Shaping a nanobody against small ribosomal subunit protein bS6

A tryptophan, the only one in the target's sequence, lies on a strand at the site considered here, among aliphatic, aromatic and charged neighbours. The target is small ribosomal subunit protein bS6 from the Patescibacteria group, possibly a single domain of it, and the binder is a 116-residue nanobody. All structures and binding effects below are computed estimates that await experimental confirmation.

Target sequence: MIYSQSDMKYELITVLPGDTTPAKKKSATAKIEKIVNILEGKIDKVNDWGKKELAYPIKKNNSGVFLIFDLELSAKAAKELLSKLRIEEELIRHLLIKQR

Starting nanobody: QVQLQESGGGLVQAGGSLRLSCAASGNISSIDSIGWYRQAPGKEREFVAGIFLGALVVADSVKGRFTISRDNAKNTVYLQMNSLKPEDTAVYYCAAILEGEIDRYWGQGTQVTVSS

A model of the two together, with the target as the first chain:
């Protein structure tokens, strides 16, 4: 694994349907990790915030499973990550946040 | 672009309560998420609580003591902090992310000091 010297810290919040099984959660995690690795990013930590009730339904889901990835990415990689995540059908929502 | 103004910080004794406010102005209709971070002296800024994609999320370290809420009519997000401890002492920052953007807009911060 090679770190870019210009990388910034990011937090990627992903939301899966509330009824997501442990197997599907593991598969989704692995897909996201693979994308980050292809983009030459670093995964510092994966935080499982668990199942949360939503203030309003998202794609007919009243709850979601929240997985948070602490990442180090170049600016280019961050934009490409967002592009790739838009087509991930297993995610009902995502948000990429620059730490600084 | 959006502007964030924090208020409500101050000095409080351990066990006490404070309510922080974050007033948002500017292009507020595009806010995807808004929340609170804190930074104690010599430590990295850490997440406290936020509203992300409509979900209320509170960090484990303050769960049961801190509550986040939003008043859409006033474009204000509140952090209710109860049962305060000296380790809660920090500058508390409001932060927002607009739809389609990845950078946070930060407020200037408000100091919370909890004395024992």
């Amino acid at each position: 694994m090679i770190y870019s010297q210009s990388d910034m810290k990011y937090e990627l919040i992903t939301v899966l349907p509330g009824d997501t099984t442990p197997a599907k959660k593991k598969s989704a995690t692995a897909k996201i990790e693979k994308i980050v690795n292809i983009l030459e990013g670093k995964i510092d930590k994966v935080n499982d915030w668990g199942k949360k009730e939503l203030a309003y339904p998202i794609k007919k889901n009243n709850s979601g499973v929240f997985l948070i990835f602490d990442l180090e990415l170049s600016a280019k990689a961050a934009k490409e990550l967002l592009s790739k995540l838009r087509i991930e059908e297993e995610l009902i929502r995502h948000l990429l946040i620059k730490q600084r | 672009q959006v502007q964030l103004q924090e208020s409500g910080g101050g000095l409080v004794q351990a066990g006490g309560s404070l309510r922080l406010s974050c007033a948002a102005s500017g292009n507020i209709s595009s806010i995807d998420s808004i929340g609170w971070y804190r930074q104690a002296p010599g430590k990295e800024r850490e997440f406290v609580a936020g509203i992300f994609l409509g979900a209320l999320v509170v960090a484990d370290s303050v769960k049961g003591r801190f509550t986040i809420s939003r008043d859409n009519a006033k474009n204000t997000v509140y952090l209710q902090m109860n049962s305060l401890k000296p380790e809660d002492t920090a500058v508390y920052y409001c932060a927002a992310i607009l739809e389609g953007e990845i950078d946070r807009y930060w407020g200037q911060g408000t100091q919370v000091t909890v004395s024992s």

Numbering runs sequentially along each chain and follows no antibody scheme. Mutations always refer to the binder, and each mutant is compared with the baseline, the best design so far. Each carries two mutations, so its outcome belongs to the pair.

In the starting model, the binder's CDR2 loop lies against target Ile13, Trp49, Phe66 and Arg93, while CDR3 runs alongside target residues 96 to 98.

The p.Phe52Lys + p.Ile102Thr mutant is predicted to gain a great deal of affinity. In CDR2, Lys52 packs against target Ile13 as phenylalanine did and adds a salt bridge to target Glu11, which binder Arg104 relinquishes. Lysine plausibly suits this spot because it combines a hydrocarbon stem with a charged tip. In CDR3, Thr102 preserves the packing on target Leu96 and the backbone hydrogen bond to target Lys98. This mutant becomes the baseline.

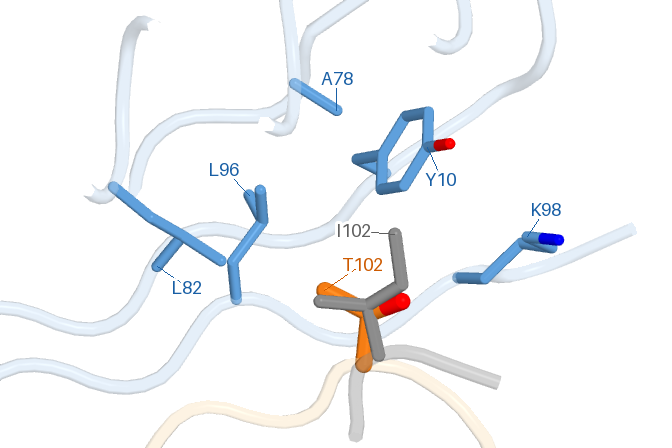
The p.Ile102Thr site with target Tyr10, Leu96 and Lys98, showing the old side chain in gray, the new one in orange and target residues in blue. Each close-up shows one of several predicted models, with close polar atoms joined by dashes; only those that persist from model to model count as bonds in the text.

Should p.Asp32Glu + p.Thr102Arg be introduced, predicted recognition of the target deteriorates sharply. The baseline's Asp32, in CDR1, forms a salt bridge with target Arg93, and its Thr102 sits beside target Leu96 and Lys98. The mutant cannot be placed reliably, so its contacts are unknown, though a long, positive arginine may be unwelcome near that lysine.

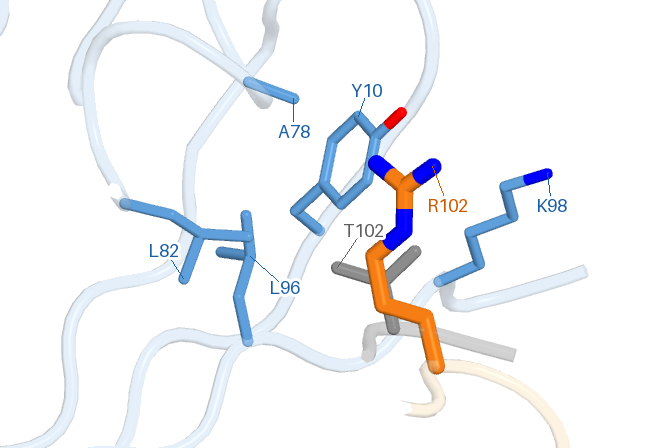
The p.Thr102Arg site with target Tyr10, Leu96 and Lys98.

For p.Gly54Asn + p.Ile97Phe versus the baseline, computed binding is much weaker. Binder Gly54 normally hydrogen-bonds through its backbone to the target loop at Ala55 and Tyr56, and binder Ile97 rests on target Leu95 and Ile97. No dependable model of the complex emerges. Both replacements add bulk, which may crowd these close approaches.

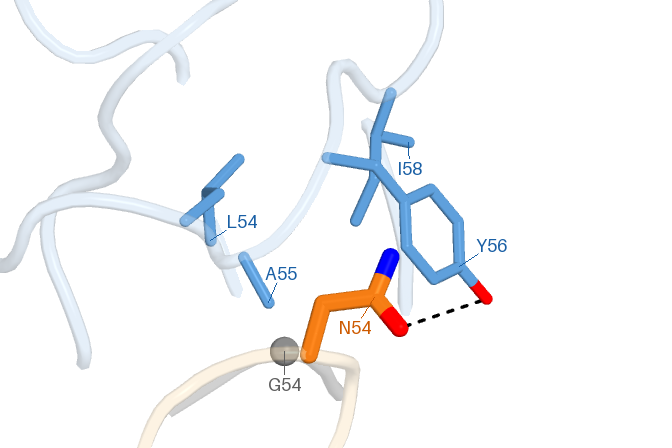
The p.Gly54Asn site with target Leu54, Ala55, Tyr56 and Ile58.

The p.Leu53Ala + p.Ala55Leu mutant is expected to gain affinity. Binder position 53 gives up contacts with target Ile13, Val15, Arg93 and His94, retaining Leu95. Position 55, which touched only target Phe66, now also reaches target Trp49 and Lys52. Moving bulk along CDR2 may relieve a tight spot while covering an aromatic patch well suited to leucine. Both mutations enter the baseline.

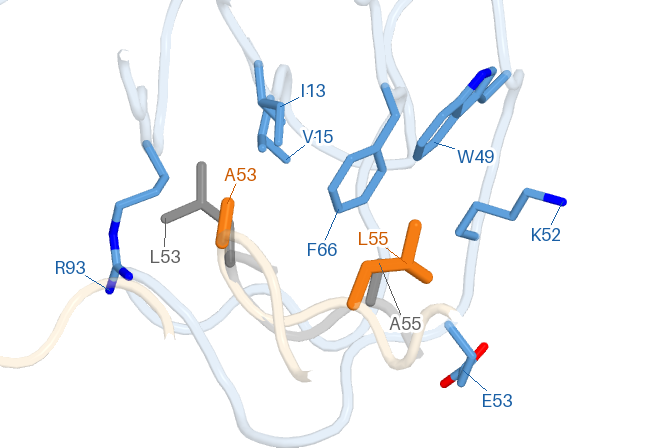
The p.Leu53Ala and p.Ala55Leu sites with target Ile13, Trp49, Lys52, Phe66 and Arg93.

Should p.Ile51Val + p.Ile97Lys be made, recognition is predicted to deteriorate greatly. In CDR2, Val51 loses a marginal contact with target Tyr56. Binder Lys97 still lies on target Leu95 and Ile97, but brings a charge to a hydrophobic surface, probably at a cost in lost hydration. The salt bridge from binder Asp32 to target Arg93 also disappears.

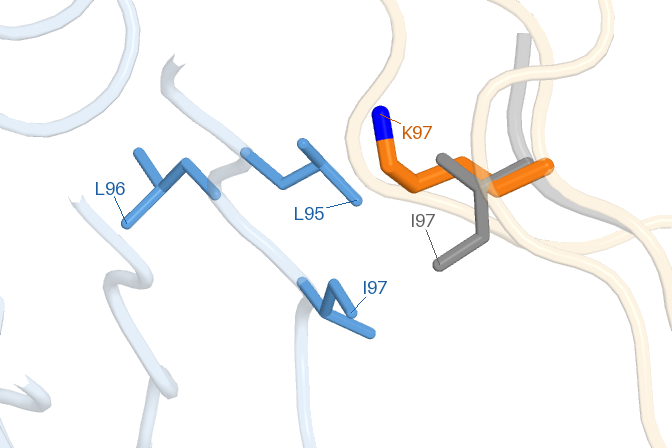
The p.Ile97Lys site with target Leu95, Leu96 and Ile97.

Set against the baseline, p.Ile51Thr + p.Leu55Trp binds far more weakly in the prediction. Binder Thr51 has no steady partner on the target, and Trp55 meets the same target residues as leucine did: Trp49, Lys52 and Phe66. Binder Lys52 slips off target Ile97. These modest changes hardly explain the loss, although the large ring may fit poorly, or threonine may weaken the loop's internal support.

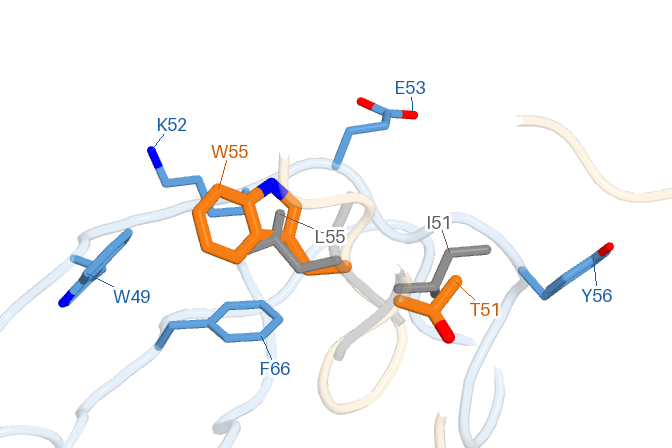
The p.Leu55Trp and p.Ile51Thr sites with target Trp49, Lys52, Tyr56 and Phe66.

The p.Lys52Phe + p.Gly54Met mutant suffers a large loss of predicted affinity. Its position on the target is uncertain, but phenylalanine cannot reproduce the salt bridge to target Glu11. Methionine also adds a side chain where the binder's glycine brings its backbone up to target Ala55, a likely source of strain.

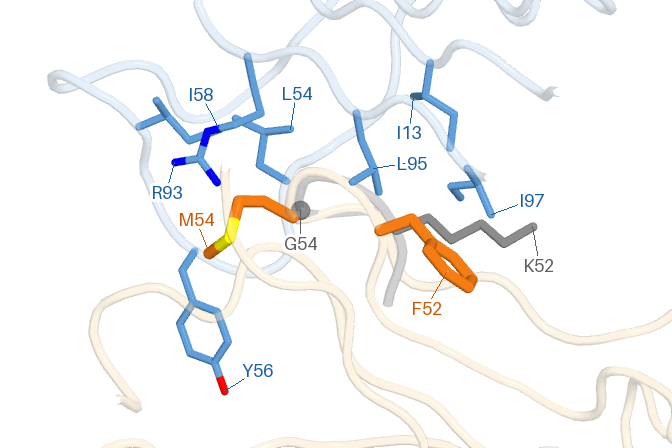
The p.Gly54Met and p.Lys52Phe sites with target Ile13, Leu54, Tyr56 and Leu95.

With p.Ala53Arg + p.Arg104Leu, recognition is expected to deteriorate severely. Again there is no trustworthy arrangement to inspect. Arginine replaces a small binder residue resting on target Leu95 and may clash with, or be repelled by, target Arg93. In CDR3, the leucine side chain cannot replace the hydrogen bonds that Arg104 makes to target Gln99 and the backbone of Lys98.

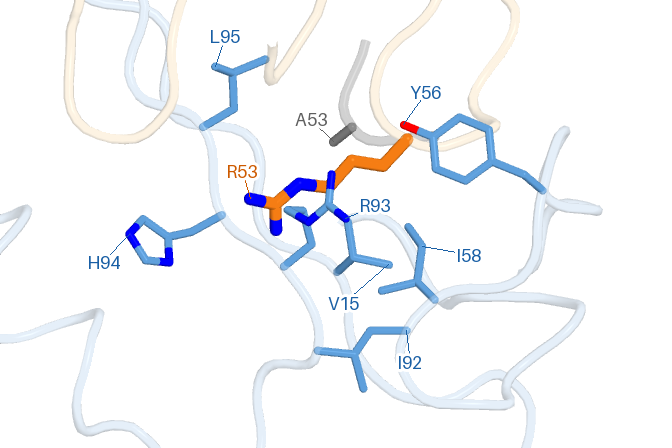
The p.Ala53Arg site, laid onto the earlier design's pose, with target Arg93, His94 and Leu95.

Next, p.Val57Ala + p.Arg104His versus the baseline: the mutant is predicted to bind more weakly. In CDR2, Ala57 gives up a glancing contact with target Trp49. Binder His104 only brushes target Ile97, and the hydrogen bonds to target Lys98 and Gln99 are gone. Histidine can donate such bonds but probably lacks the reach.

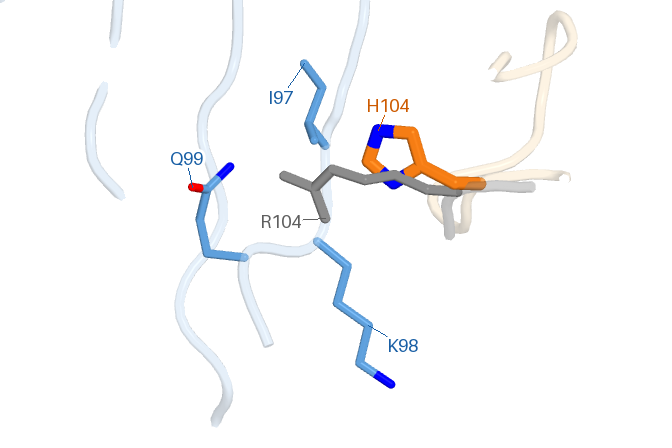
The p.Arg104His site with target Ile97, Lys98 and Gln99.

The p.Ala53Val + p.Leu55Ile mutant is computed to lose much of its affinity. Binder Val53 adds contacts with target Ile13 and Arg93, while Ile55 keeps target Trp49 and Phe66 but misses target Lys52. Binder Ser33 and Leu56 also lose their packing partners. Both new residues branch close to the backbone, which may make CDR2 harder to seat.

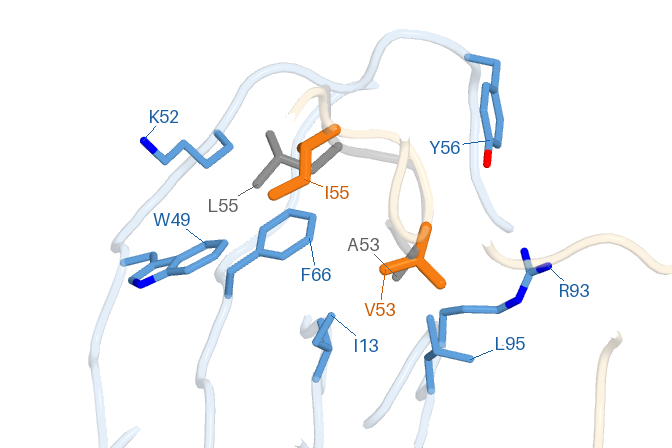
The p.Ala53Val and p.Leu55Ile sites with target Ile13, Trp49, Phe66 and Arg93.

Should p.Lys52Phe + p.Leu55Ala be made, predicted recognition falls steeply. Both positions revert to their starting residues, and the binding geometry becomes uncertain. The mutant lacks the charge that pairs with target Glu11 and the leucine that spans target Trp49, Lys52 and Phe66. With binder position 53 already trimmed to alanine, CDR2 may have too little left to hold on with.

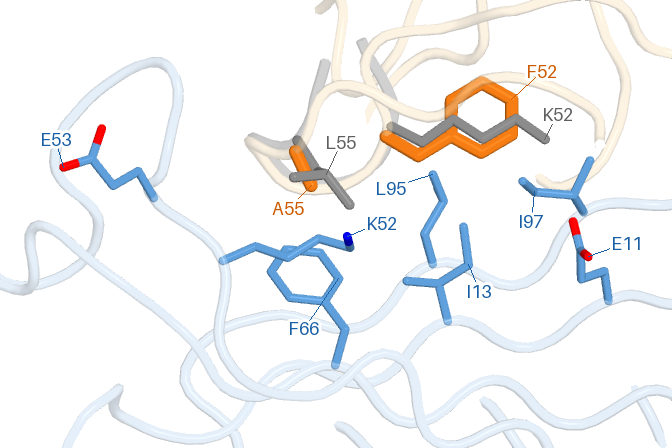
The p.Lys52Phe and p.Leu55Ala sites with target Glu11, Ile13, Lys52 and Phe66.

Compared with the baseline, p.Asp32Glu + p.Ala53Lys is modelled as a much weaker binder. Despite keeping its charge, binder Glu32 loses the salt bridge and merely grazes target Arg93 and Leu95. Binder Lys53 packs along target Arg93, His94 and Leu95, bringing two positive charges close together. Trading an attraction for a repulsion at the same arginine is a plausible cause.

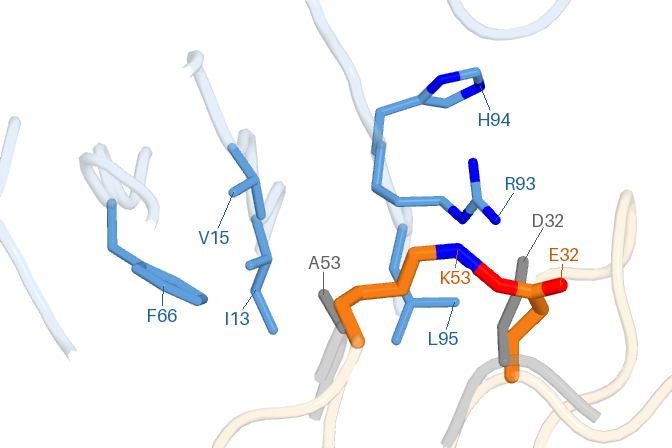
The p.Ala53Lys and p.Asp32Glu sites with target Arg93, His94 and Leu95.

The p.Lys52Arg + p.Ile97Leu mutant is predicted to lose affinity. Binder Arg52 retains the salt bridge to target Glu11 and the contact with Ile13, but no longer touches target Ile97. Binder Leu97 keeps both partners of the isoleucine it replaces, while framework Arg70 leaves target Tyr56. Since both mutations conserve chemistry, side-chain shape probably matters at one or both positions.

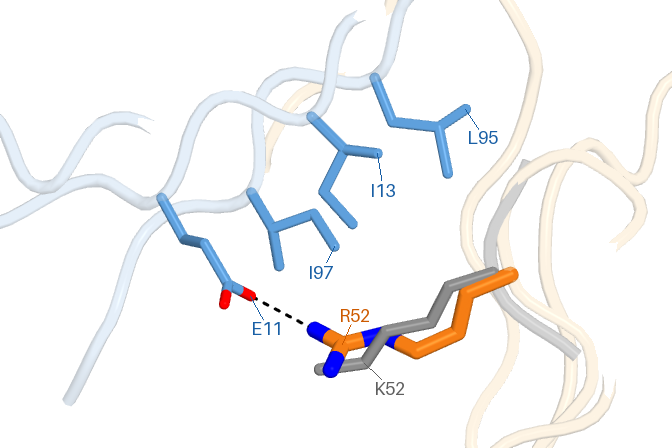
The p.Lys52Arg site with target Glu11, Ile13, Leu95 and Ile97.

If p.Ile97Tyr + p.Arg104Asp is introduced, computed recognition deteriorates greatly. Binder Tyr97 keeps target Ile97 but loses Leu95, and Asp104 exchanges the arginine's hydrogen bonds for a salt bridge to target Arg100. Binder Thr102 leaves target Tyr10, Leu96 and the Lys98 backbone for Ala78 and Lys79. CDR3 appears displaced from its strand, and the new ion pair does not compensate.

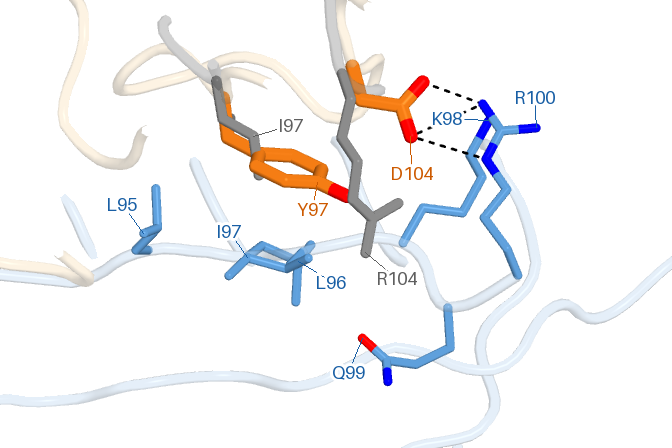
The p.Ile97Tyr and p.Arg104Asp sites with target Leu95, Ile97, Lys98 and Arg100.

For p.Ile51Gly + p.Lys52Glu versus the baseline, the prediction is far weaker binding. Binder Glu52 packs on target Ile13 and Leu95, but places a negative charge beside target Glu11, where lysine had formed a salt bridge. Repulsion is a likely contributor. Binder Gly51 drops the faint contact with target Tyr56 and may also loosen CDR2.

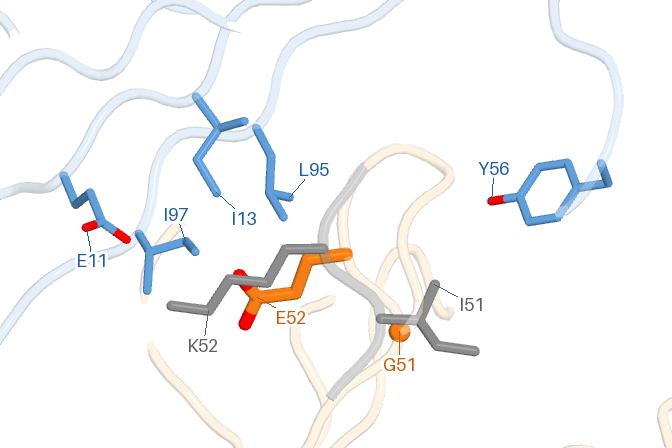
The p.Lys52Glu and p.Ile51Gly sites with target Glu11, Ile13, Tyr56 and Leu95.

The p.Ala53Leu + p.Arg104Phe mutant shows a large drop in expected affinity. Binder Leu53 regains target Ile13, Arg93 and His94, but the backbone bond from binder Gly54 to target Ala55 breaks, as though the added bulk props the loop away. Binder Phe104 packs on target Ile97 without arginine's hydrogen bonds. Extra packing seems a poor exchange for these polar links.

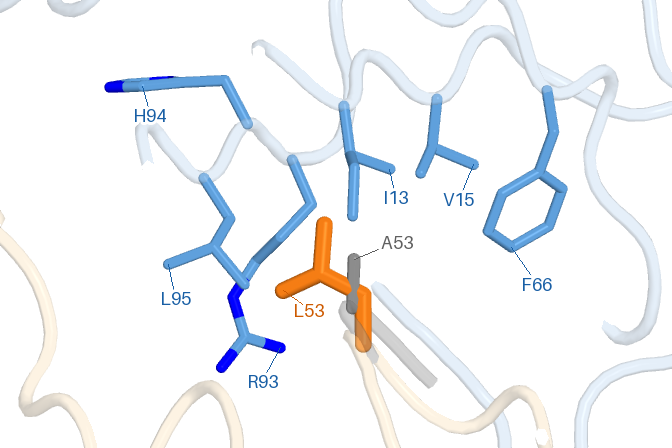
The p.Ala53Leu site with target Ile13, Arg93, His94 and Leu95.

Should p.Asp32Leu + p.Ser33Gly be made, recognition is predicted to improve. Binder Leu32 gives up the salt bridge to target Arg93 and instead packs against that residue and Leu95, while Gly33 keeps only a light touch on Leu95. An exposed salt bridge competes with water, so covering the arginine's stem and the nearby leucine may be worth more. This pair joins the baseline.

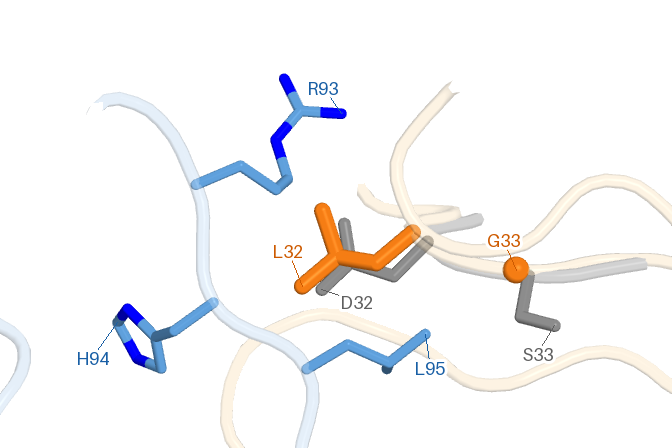
The p.Asp32Leu and p.Ser33Gly sites with target Arg93, His94 and Leu95.

Against this new baseline, p.Lys52Phe + p.Thr102Ile is computed to bind more weakly. Binder Phe52 packs on target Leu95 and Ile97 but loses Ile13 and the Glu11 salt bridge. Binder Ile102 shifts from target Tyr10, Leu96 and the Lys98 backbone to Ala75, Ala78 and Lys79. Isoleucine made that backbone bond in the starting design, so the shift probably depends on its surroundings. The reversal supports keeping lysine and threonine as a pair.

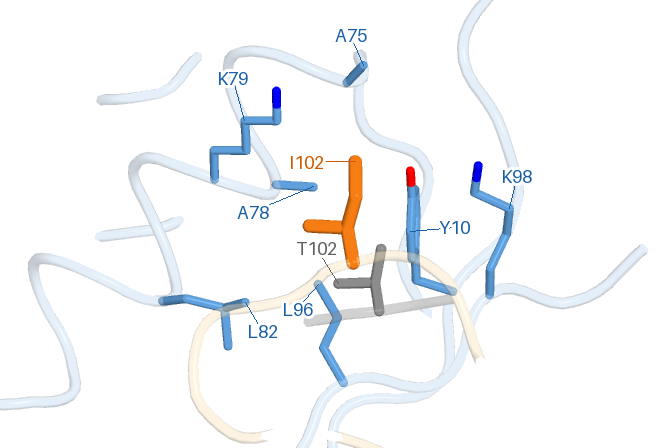
The p.Thr102Ile site with target Tyr10, Ala78, Lys79, Leu96 and Lys98.

The best design overall carries p.Asp32Leu + p.Ser33Gly + p.Phe52Lys + p.Leu53Ala + p.Ala55Leu + p.Ile102Thr. It is predicted to bind far better than the starting nanobody, and its interface is modelled with confidence.

Final nanobody: QVQLQESGGGLVQAGGSLRLSCAASGNISSILGIGWYRQAPGKEREFVAGIKAGLLVVADSVKGRFTISRDNAKNTVYLQMNSLKPEDTAVYYCAAILEGETDRYWGQGTQVTVSS

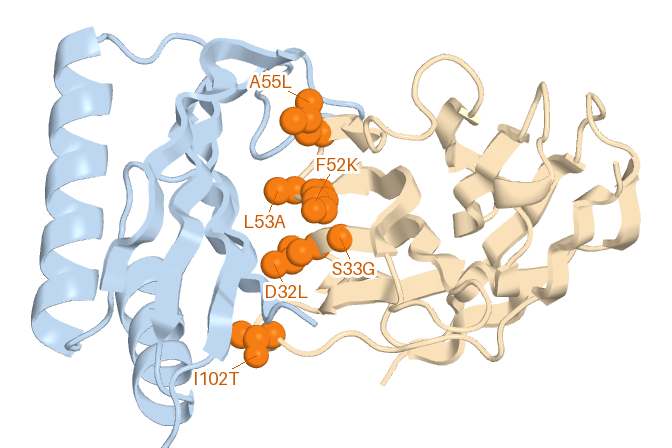
The final complex, with the target in pale blue, the binder in pale orange and side chains that differ from the start as orange spheres.

The predictions favor a binder that covers the target's hydrophobic strand surface with moderately sized side chains. Leucine at binder position 32 lies on target Arg93 and Leu95, with glycine next to it at 33. Leucine at 55 covers target Trp49, Lys52 and Phe66, and isoleucine at 97 meets target Leu95 and Ile97. The preferred CDR2 also has isoleucine at 51, a small alanine at 53, and glycine at 54 for the backbone bond to target Ala55.

The favored polar anchors are lysine at binder position 52, paired with target Glu11, and threonine at 102 and arginine at 104, which hold CDR3 to the backbone of target Lys98. From the binder's framework, Glu44 adds a salt bridge to target Arg100 and Arg70 rests on target Tyr56.

Although no mutation is tested alone, the predictions argue against negative charge facing target Glu11, positive charge beside target Arg93, added bulk at binder positions 53 and 54, a charged or aromatic residue at 97, and replacing the arginine at 104.